The target is a rhodanese-related sulfurtransferase from Deinococcus.

Target sequence: MTDPASSPAAWPFGPDVTIVDIRAQELRFREPLEKLLANPVVPMSLERIEKKNHGLSGRVVVVCEVGLRSNVAAMYLRADGLDAEHLPGGARALRRDSLT

Starting antibody Fv, with heavy (HC) and light (LC) chains each numbered sequentially: VH: DVQLQESGPSLVKPSQTLSLTCSVTGDSLGLFWWSWIRKFPGNRLEYMGYVLSSGTSGYNPSLKSRISITRDTSKNQYYLDLNSVTTEDTATYYCANGQLDYWGQGTLVTVSA VL: DIVLTQSPATLSVTPGNSVSLSCRASQSISRYLHWYQQKSHESPRLLIKYASTRVSGIPSRFRGRGRGTRFRLSINSVETEDFGMYFCQQDYNLLSTFGGGTKLEIK

Modelled complex:
Amino acid sequence: MTDPASSPAAWPFGPDVTIVDIRAQELRFREPLEKLLANPVVPMSLERIEKKNHGLSGRVVVVCEVGLRSNVAAMYLRADGLDAEHLPGGARALRRDSLT
Amino acid sequence: DVQLQESGPSLVKPSQTLSLTCSVTGDSLGLFWWSWIRKFPGNRLEYMGYVLSSGTSGYNPSLKSRISITRDTSKNQYYLDLNSVTTEDTATYYCANGQLDYWGQGTLVTVSA
Amino acid sequence: DIVLTQSPATLSVTPGNSVSLSCRASQSISRYLHWYQQKSHESPRLLIKYASTRVSGIPSRFRGRGRGTRFRLSINSVETEDFGMYFCQQDYNLLSTFGGGTKLEIK
């Protein structure tokens, strides 16, 4: 089965964004986003983003498991001047769509 | 499913503090933050502010010196306090989750001498 | 503050006809624009999230579109249960805002 460069239904952002993965390390290791998407993935925490201790730049999409924490994280990054969005439904929605 | 319900007084006198409670029942897993919204006579909605599960809150600038939103995670409740009310604060008050897809039924609060 | 301007303030329509409601943002908010319906004595009901995604259970006659600063909600073949208030809301910022609303009423 071929996996396209992005899943059009579940990943509307295309290839030119960096994924900021704010899930706990256990989830990042067990269910890595790199297996679902070809985009670069940078691990990060909401705490570091909130405190402006992130070093991120450019266009990013924040991902958490269900899309709640990443929504707030993206708001903080936009306040820091980044072109930031979040993935509604989170990594869980990506996994559901990839199975169908 | 998640259910939210507002409780508190329906009548408050001018200059007093309006205090409301939002009780959350059902599956609250995945809820991260909560909001208060009010609807004035004439059908205008105003977002009042939020509280995150961390306790961090933020408020509409038009209310900033009069409003406090707090929470008690052990009771699965969050609270609105609006100080120094006037008749212009008469509205239906709603609590909702942060994404505003779950709303309480609303409680009408009248501010009248 | 991000200001949302809804127009028109009131739409009078005969059931069966179609309408389009407008929401304009004072700055770009990407797709962080959501549409709500509120009928008399009810809580607001989310119809469309992220500009164009219908919430489960919302009839297909409701369609949202837009990105950036200009957004529209279309209702094809208005039914009698559709009358009421319609609001746009943005959550581009932590402090959300609402539009002033559009009243959809029977002609």

Everything said here about structures and binding comes from computational prediction rather than measurement.

Variant 1 carries LC Tyr50Leu/Leu94Lys. In CDR-L2, Tyr50 hydrogen-bonds to target His86 and lies against it and Pro88; in CDR-L3, Leu94 touches target Val72, Met75 and Tyr76. Predicted binding is about the same, so the starting design remains the baseline. Leu50 keeps both packing partners without the hydrogen bond, and Lys94 keeps Met75 and Tyr76. A new bond from HC Tyr50 to Tyr76 may offset the losses.

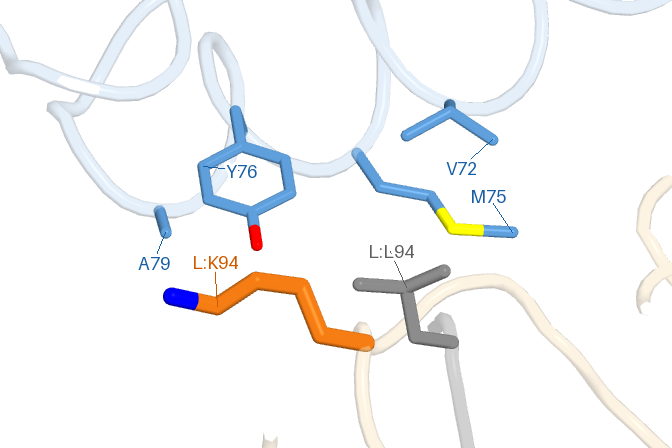
LC Leu94Lys beside target Val72, Met75, Tyr76 and Ala79, with the old side chain gray, the new one orange and the target blue. Each close-up shows one of several predicted models, with close polar atoms joined by dashes; the discussion ignores those that don't recur across predictions.

Variant 2 combines HC Leu52Val with LC Tyr32Ser. Leu52, in CDR-H2, grazes target Val72 and Tyr76. Tyr32, in CDR-L1, rests against target Arg78 and His86 and hydrogen-bonds to both the side chain and backbone of His86. The pair is predicted to bind far worse, and no reliable complex emerges. Losing the well-connected tyrosine is the likelier cause, though it is not tested alone.

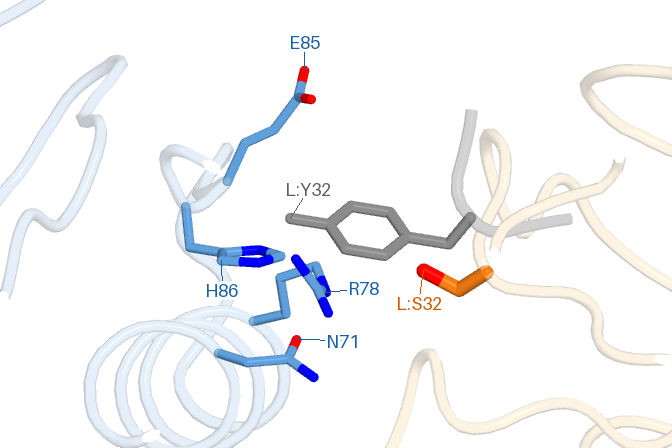
LC Tyr32Ser with target Asn71, Arg78, Glu85 and His86.

Variant 3 introduces HC Trp34Phe/Gln99Asn. Trp34, in CDR-H1, has no consistent target contact, while Gln99, in CDR-H3, lies against target Leu68. This design is predicted to bind better and becomes the baseline. The shorter Asn99 still reaches Leu68, Phe34 makes no steady contact, and LC Leu94 loses Val72. These contacts do not explain the gain.

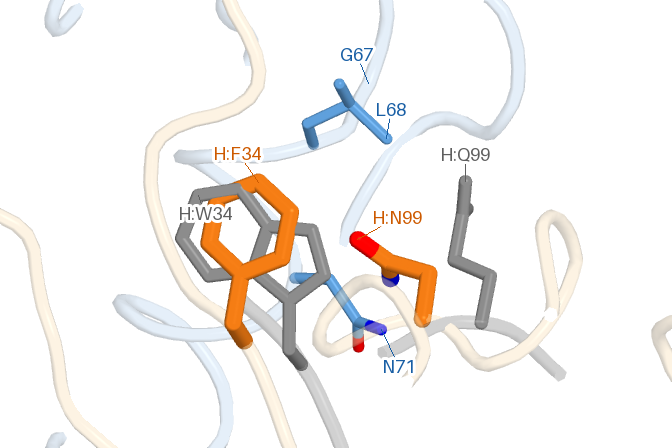
HC Gln99Asn/Trp34Phe near target Gly67, Leu68 and Asn71.

Variant 4 adds LC Asn93Ser/Ser96Leu in CDR-L3, where Asn93 brushes target Met75 and Ser96 makes no lasting target contact. Predicted binding improves, and both changes join the baseline. Neither residue gains a contact, but HC Tyr50 now hydrogen-bonds to target Tyr76, HC Leu52 meets target Glu50, and HC Thr56 hydrogen-bonds to that glutamate. The effect may be indirect, perhaps through how the two antibody chains sit together.

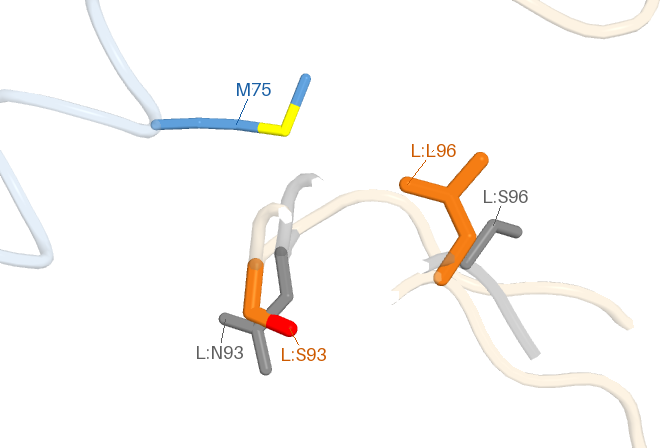
LC Asn93Ser/Ser96Leu near target Met75.

Variant 5 pairs HC Thr56Pro with LC Asp91Thr. Thr56, in CDR-H2, hydrogen-bonds to target Glu50, and Asp91, in CDR-L3, to target Asn71. The prediction is for far worse binding. Proline touches Glu50 but cannot donate a hydrogen bond, Thr91 only skims Asn71, Met75 and Arg78, and HC Leu52 loses Glu50. Breaking two polar links probably outweighs a bond gained between LC Ser30 and target Glu85.

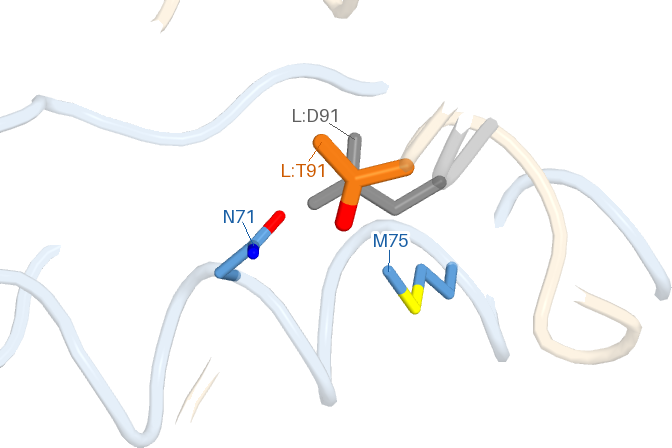
LC Asp91Thr with target Asn71 and Met75.

Variant 6 makes HC Leu31Ile/Tyr50Phe. Leu31, in CDR-H1, lightly touches target Leu68, and Tyr50, in CDR-H2, hydrogen-bonds to target Tyr76. Predicted binding is essentially unchanged, and the baseline stands. Ile31 has no steady contact, and Phe50, lacking the hydroxyl, only grazes Tyr76. That bond seems dispensable, although LC Ser30 bonding to target Glu85 may compensate.

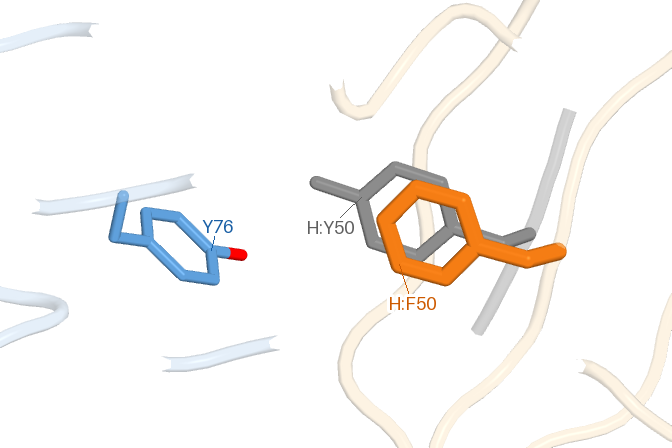
HC Tyr50Phe beside target Tyr76.

Variant 7 joins HC Phe32Gln to LC Tyr32Asp. The CDR-H1 phenylalanine nestles among the target's helical residues Leu46, Leu68, Arg69 and Val72, while the tyrosine holds target Arg78 and His86. The variant is predicted to bind far worse, with no dependable binding geometry. Trading both rings for smaller polar groups presumably removes too much packing surface, and aspartate could also repel nearby target Glu85.

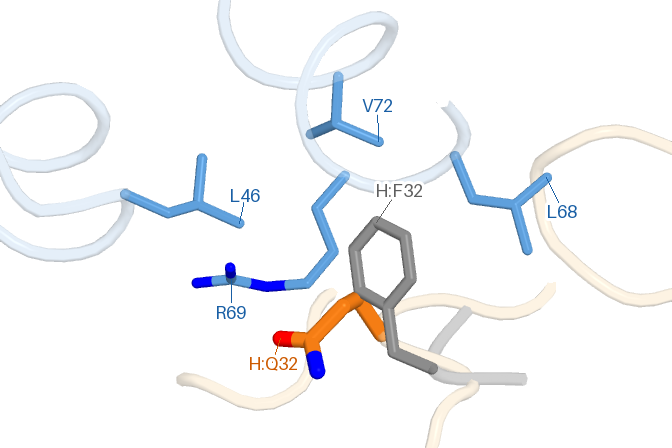
HC Phe32Gln among target Leu46, Leu68, Arg69 and Val72.

Variant 8 carries LC Tyr50Phe/Leu94Trp. Tyr50 contacts target His86 and Pro88, hydrogen-bonding to the former, and Leu94 lies against target Met75 and Tyr76. Far worse binding is predicted. Phe50 keeps the packing without the bond, and Trp94 retains only Met75. Since variant 1 gives up the same bond at no net cost, the bulky indole is the stronger suspect.

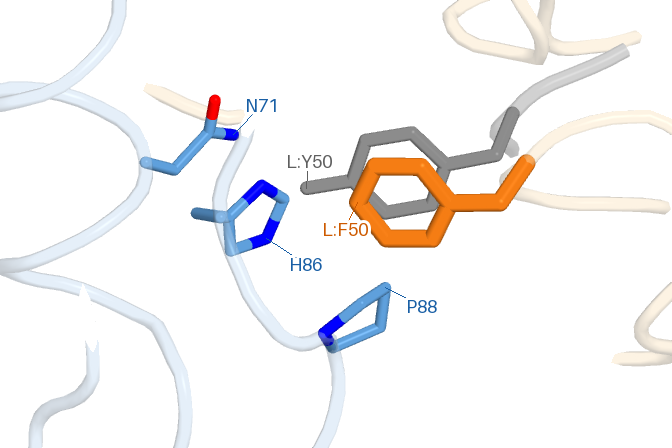
LC Tyr50Phe with target Asn71, His86 and Pro88.

Variant 9 combines HC Asn99Arg with LC Tyr92Gly. Asn99 makes only light contact with target Leu68 and Asn71 in the baseline. Tyr92, in CDR-L3, leans on target Arg78 and hydrogen-bonds to it through the backbone. This combination is predicted to bind far worse and yields no trustworthy pose. Glycine removes the ring and may loosen the loop that presents the backbone bond, while arginine may add a penalty of its own.

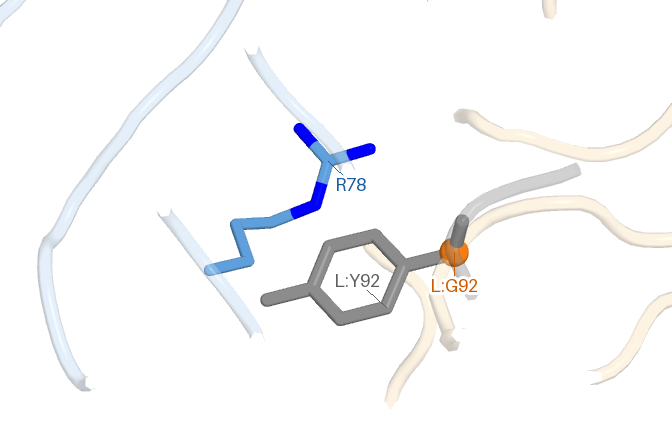
LC Tyr92Gly near target Arg78, with the variant laid onto the earlier design's pose.

Variant 10 places LC Ser30Arg/Tyr32Arg in CDR-L1. Ser30 just reaches Glu85 on a target strand, and Tyr32 engages target Arg78 and His86. The result is predicted to bind worse. Arg30 forms salt bridges with target Asp83 and Glu85; Arg32 also pairs with Glu85 and hydrogen-bonds to Asn71 and His86. However, Arg32 sits against the like-charged Arg78, LC Tyr50 loses its His86 bond and Pro88 contact, and LC Asp91 loses Asn71. Repulsion and disrupted neighbors apparently cost more than the salt bridges return.

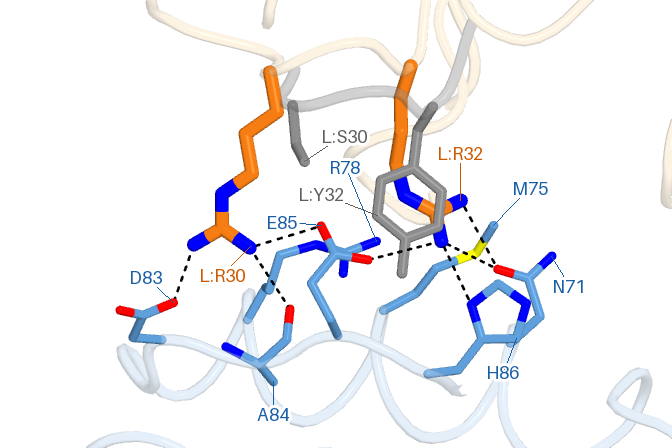
LC Tyr32Arg/Ser30Arg with target Asn71, Met75, Arg78, Asp83, Ala84, Glu85 and His86.

Variant 11 pairs HC Phe32Trp with LC Tyr50Lys. Phe32 touches target Leu46, Leu68, Arg69 and Val72, and Tyr50 spans target His86 and Pro88. Binding is again predicted to be worse. Trp32 misses Leu68, and neighboring HC Trp33 loses target Met75, suggesting that the larger ring fits poorly. Lys50 hydrogen-bonds to Asn71 and His86 but gives up the tyrosine's packing, which may also matter.

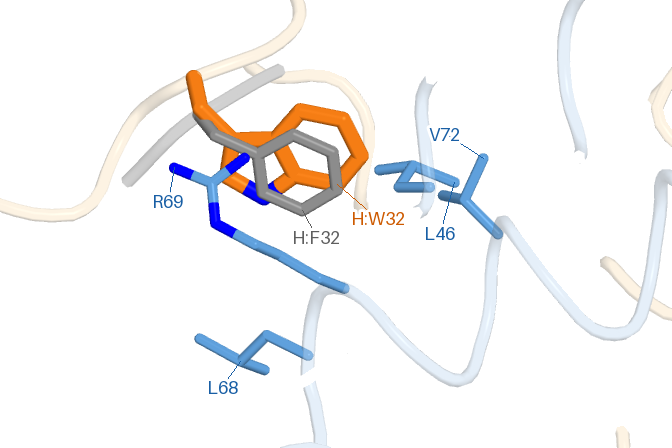
HC Phe32Trp among target Leu46, Leu68, Arg69 and Val72.

Variant 12 makes HC Phe32Tyr/Trp33Leu in CDR-H1. Phe32 occupies its largely hydrophobic patch, and Trp33 covers target Val72 and Met75. The model predicts worse binding. Tyr32 gains a hydrogen bond to target Glu50 but loses Leu68 and Val72, while Leu33 reaches only Val72. HC Leu52 picks up target Tyr76, yet thinner nonpolar coverage of the helix probably dominates.

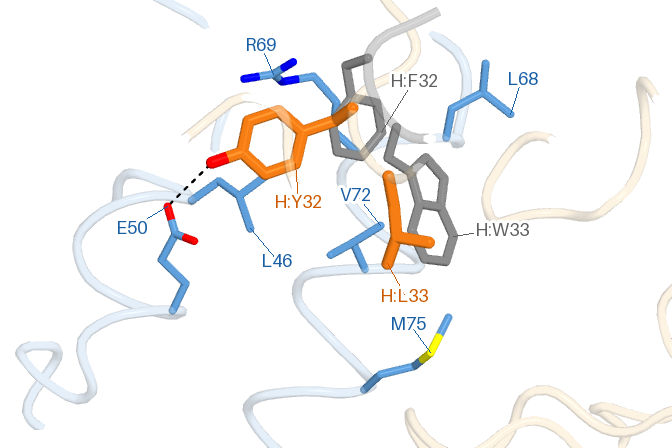
HC Phe32Tyr/Trp33Leu with target Leu46, Glu50, Leu68, Arg69, Val72 and Met75.

Variant 13 combines HC Thr56Ile with LC Ser93Asp. Thr56 hydrogen-bonds to target Glu50, and Ser93 skims target Met75. It is predicted to bind worse than the baseline. Asp93 stays marginal, and Ile56 offers the glutamate only hydrocarbon. As with proline at this position, the missing hydroxyl is a plausible cause, and LC Ser30 bonding to target Glu85 does not make up the loss.

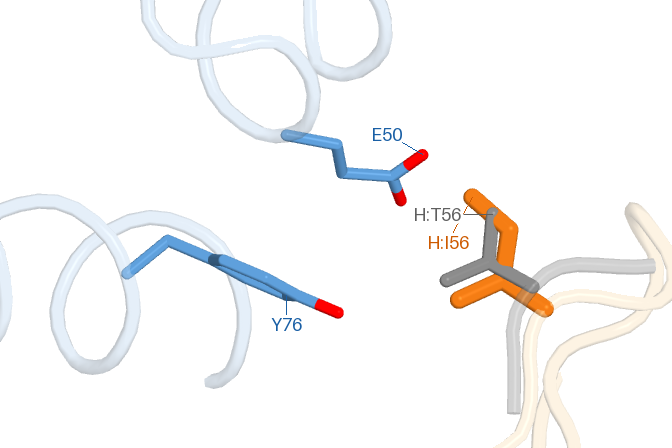
HC Thr56Ile near target Glu50 and Tyr76.

Variant 14 introduces HC Leu31Tyr/Ser54Asp. Leu31 brushes target Leu68, and Ser54, in CDR-H2, hydrogen-bonds to target Glu50. Predicted binding worsens. Tyr31 finds no steady partner, Asp54 puts a negative charge beside Glu50, and HC Leu52 and Thr56 both lose that glutamate. Charge repulsion likely disturbs the whole cluster.

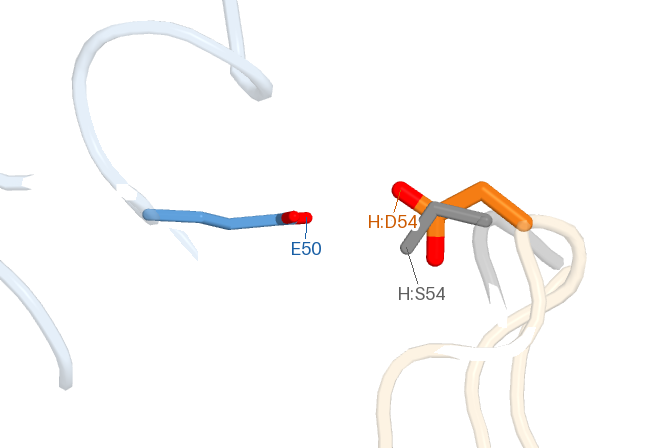
HC Ser54Asp beside target Glu50.

Variant 15 carries HC Leu52Phe/Asn99Arg. Leu52 lies between target Glu50 and Val72, and Asn99 grazes target Leu68 and Asn71. This pair is predicted to bind worse. Phe52 keeps only Val72, Arg99 rests against Leu68, and HC Tyr50 loses its bond to Tyr76, so the ring may fit CDR-H2 poorly. A complex is still modelled with Arg99, which points toward LC Tyr92Gly as the larger problem in variant 9.

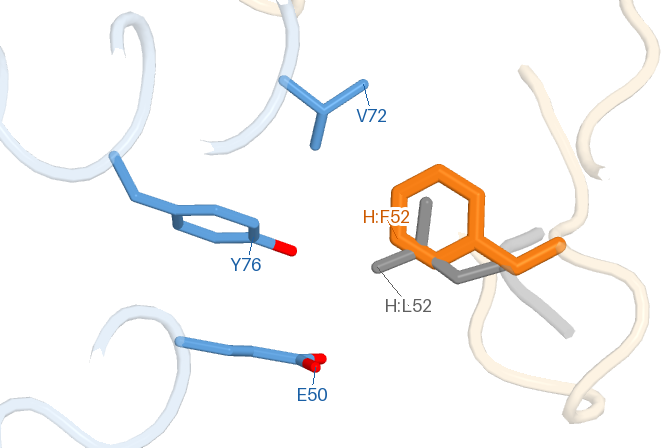
HC Leu52Phe with target Glu50, Val72 and Tyr76.

Variant 16 makes LC Tyr32Phe/Asp91Ser. Tyr32 hydrogen-bonds to target His86 and lies against Arg78, while Asp91 hydrogen-bonds to target Asn71. The design is predicted to bind far worse. Phe32 touches Glu85 and His86 but loses Arg78 and the hydrogen bonds, and Ser91 only skims Asn71, Met75 and Arg78. Although LC Ser30 bonds to Glu85, the lost hydroxyl, the lost carboxylate or both appear to matter more.

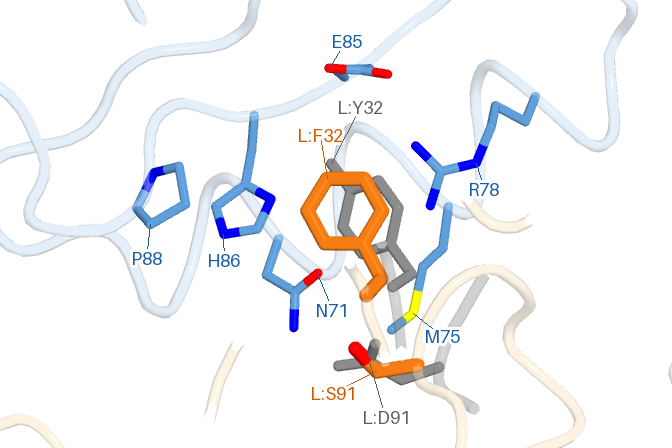
LC Tyr32Phe/Asp91Ser with target Asn71, Met75, Arg78, Glu85, His86 and Pro88.

The best design overall is variant 4, carrying HC Trp34Phe/Gln99Asn and LC Asn93Ser/Ser96Leu. It is predicted to bind better than the starting design, with a confidently modelled interface.

Final sequence: VH: DVQLQESGPSLVKPSQTLSLTCSVTGDSLGLFWFSWIRKFPGNRLEYMGYVLSSGTSGYNPSLKSRISITRDTSKNQYYLDLNSVTTEDTATYYCANGNLDYWGQGTLVTVSA VL: DIVLTQSPATLSVTPGNSVSLSCRASQSISRYLHWYQQKSHESPRLLIKYASTRVSGIPSRFRGRGRGTRFRLSINSVETEDFGMYFCQQDYSLLLTFGGGTKLEIK

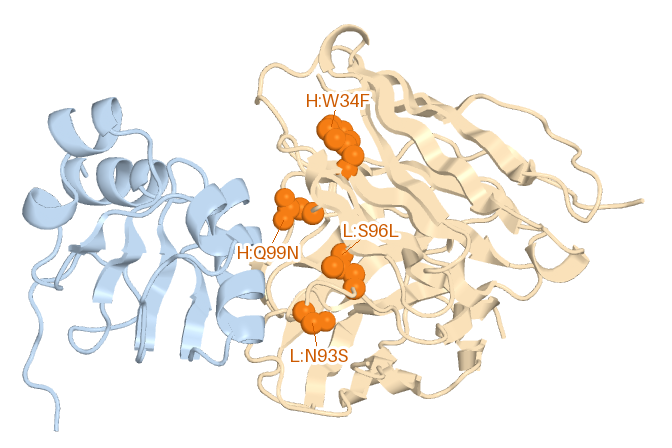
The final complex, with the target pale blue, the binder pale orange and side chains that differ from the start as orange spheres.

Because the changes come in pairs, individual preferences are inferences. On the target's helical face, the predictions favor phenylalanine at HC 32 against Leu46, Leu68, Arg69 and Val72, tryptophan at HC 33 over Val72 and Met75, and a side chain slimmer than tryptophan at LC 94. Target Glu50 is best met by the hydroxyls of HC Ser54 and Thr56, with HC Leu52 alongside. Around target Asn71, Arg78 and His86, the predictions favor aspartate at LC 91, tyrosines at LC 32 and 92, and a residue at LC 50 that can pack against His86 and Pro88.

They disfavor negative charge beside target Glu50, positive charge against target Arg78, larger rings in already fitted sites, and new polar contacts bought at the expense of packing. The predicted gains come from leaving the main contacts in place and adjusting residues at or behind the edge of the interface.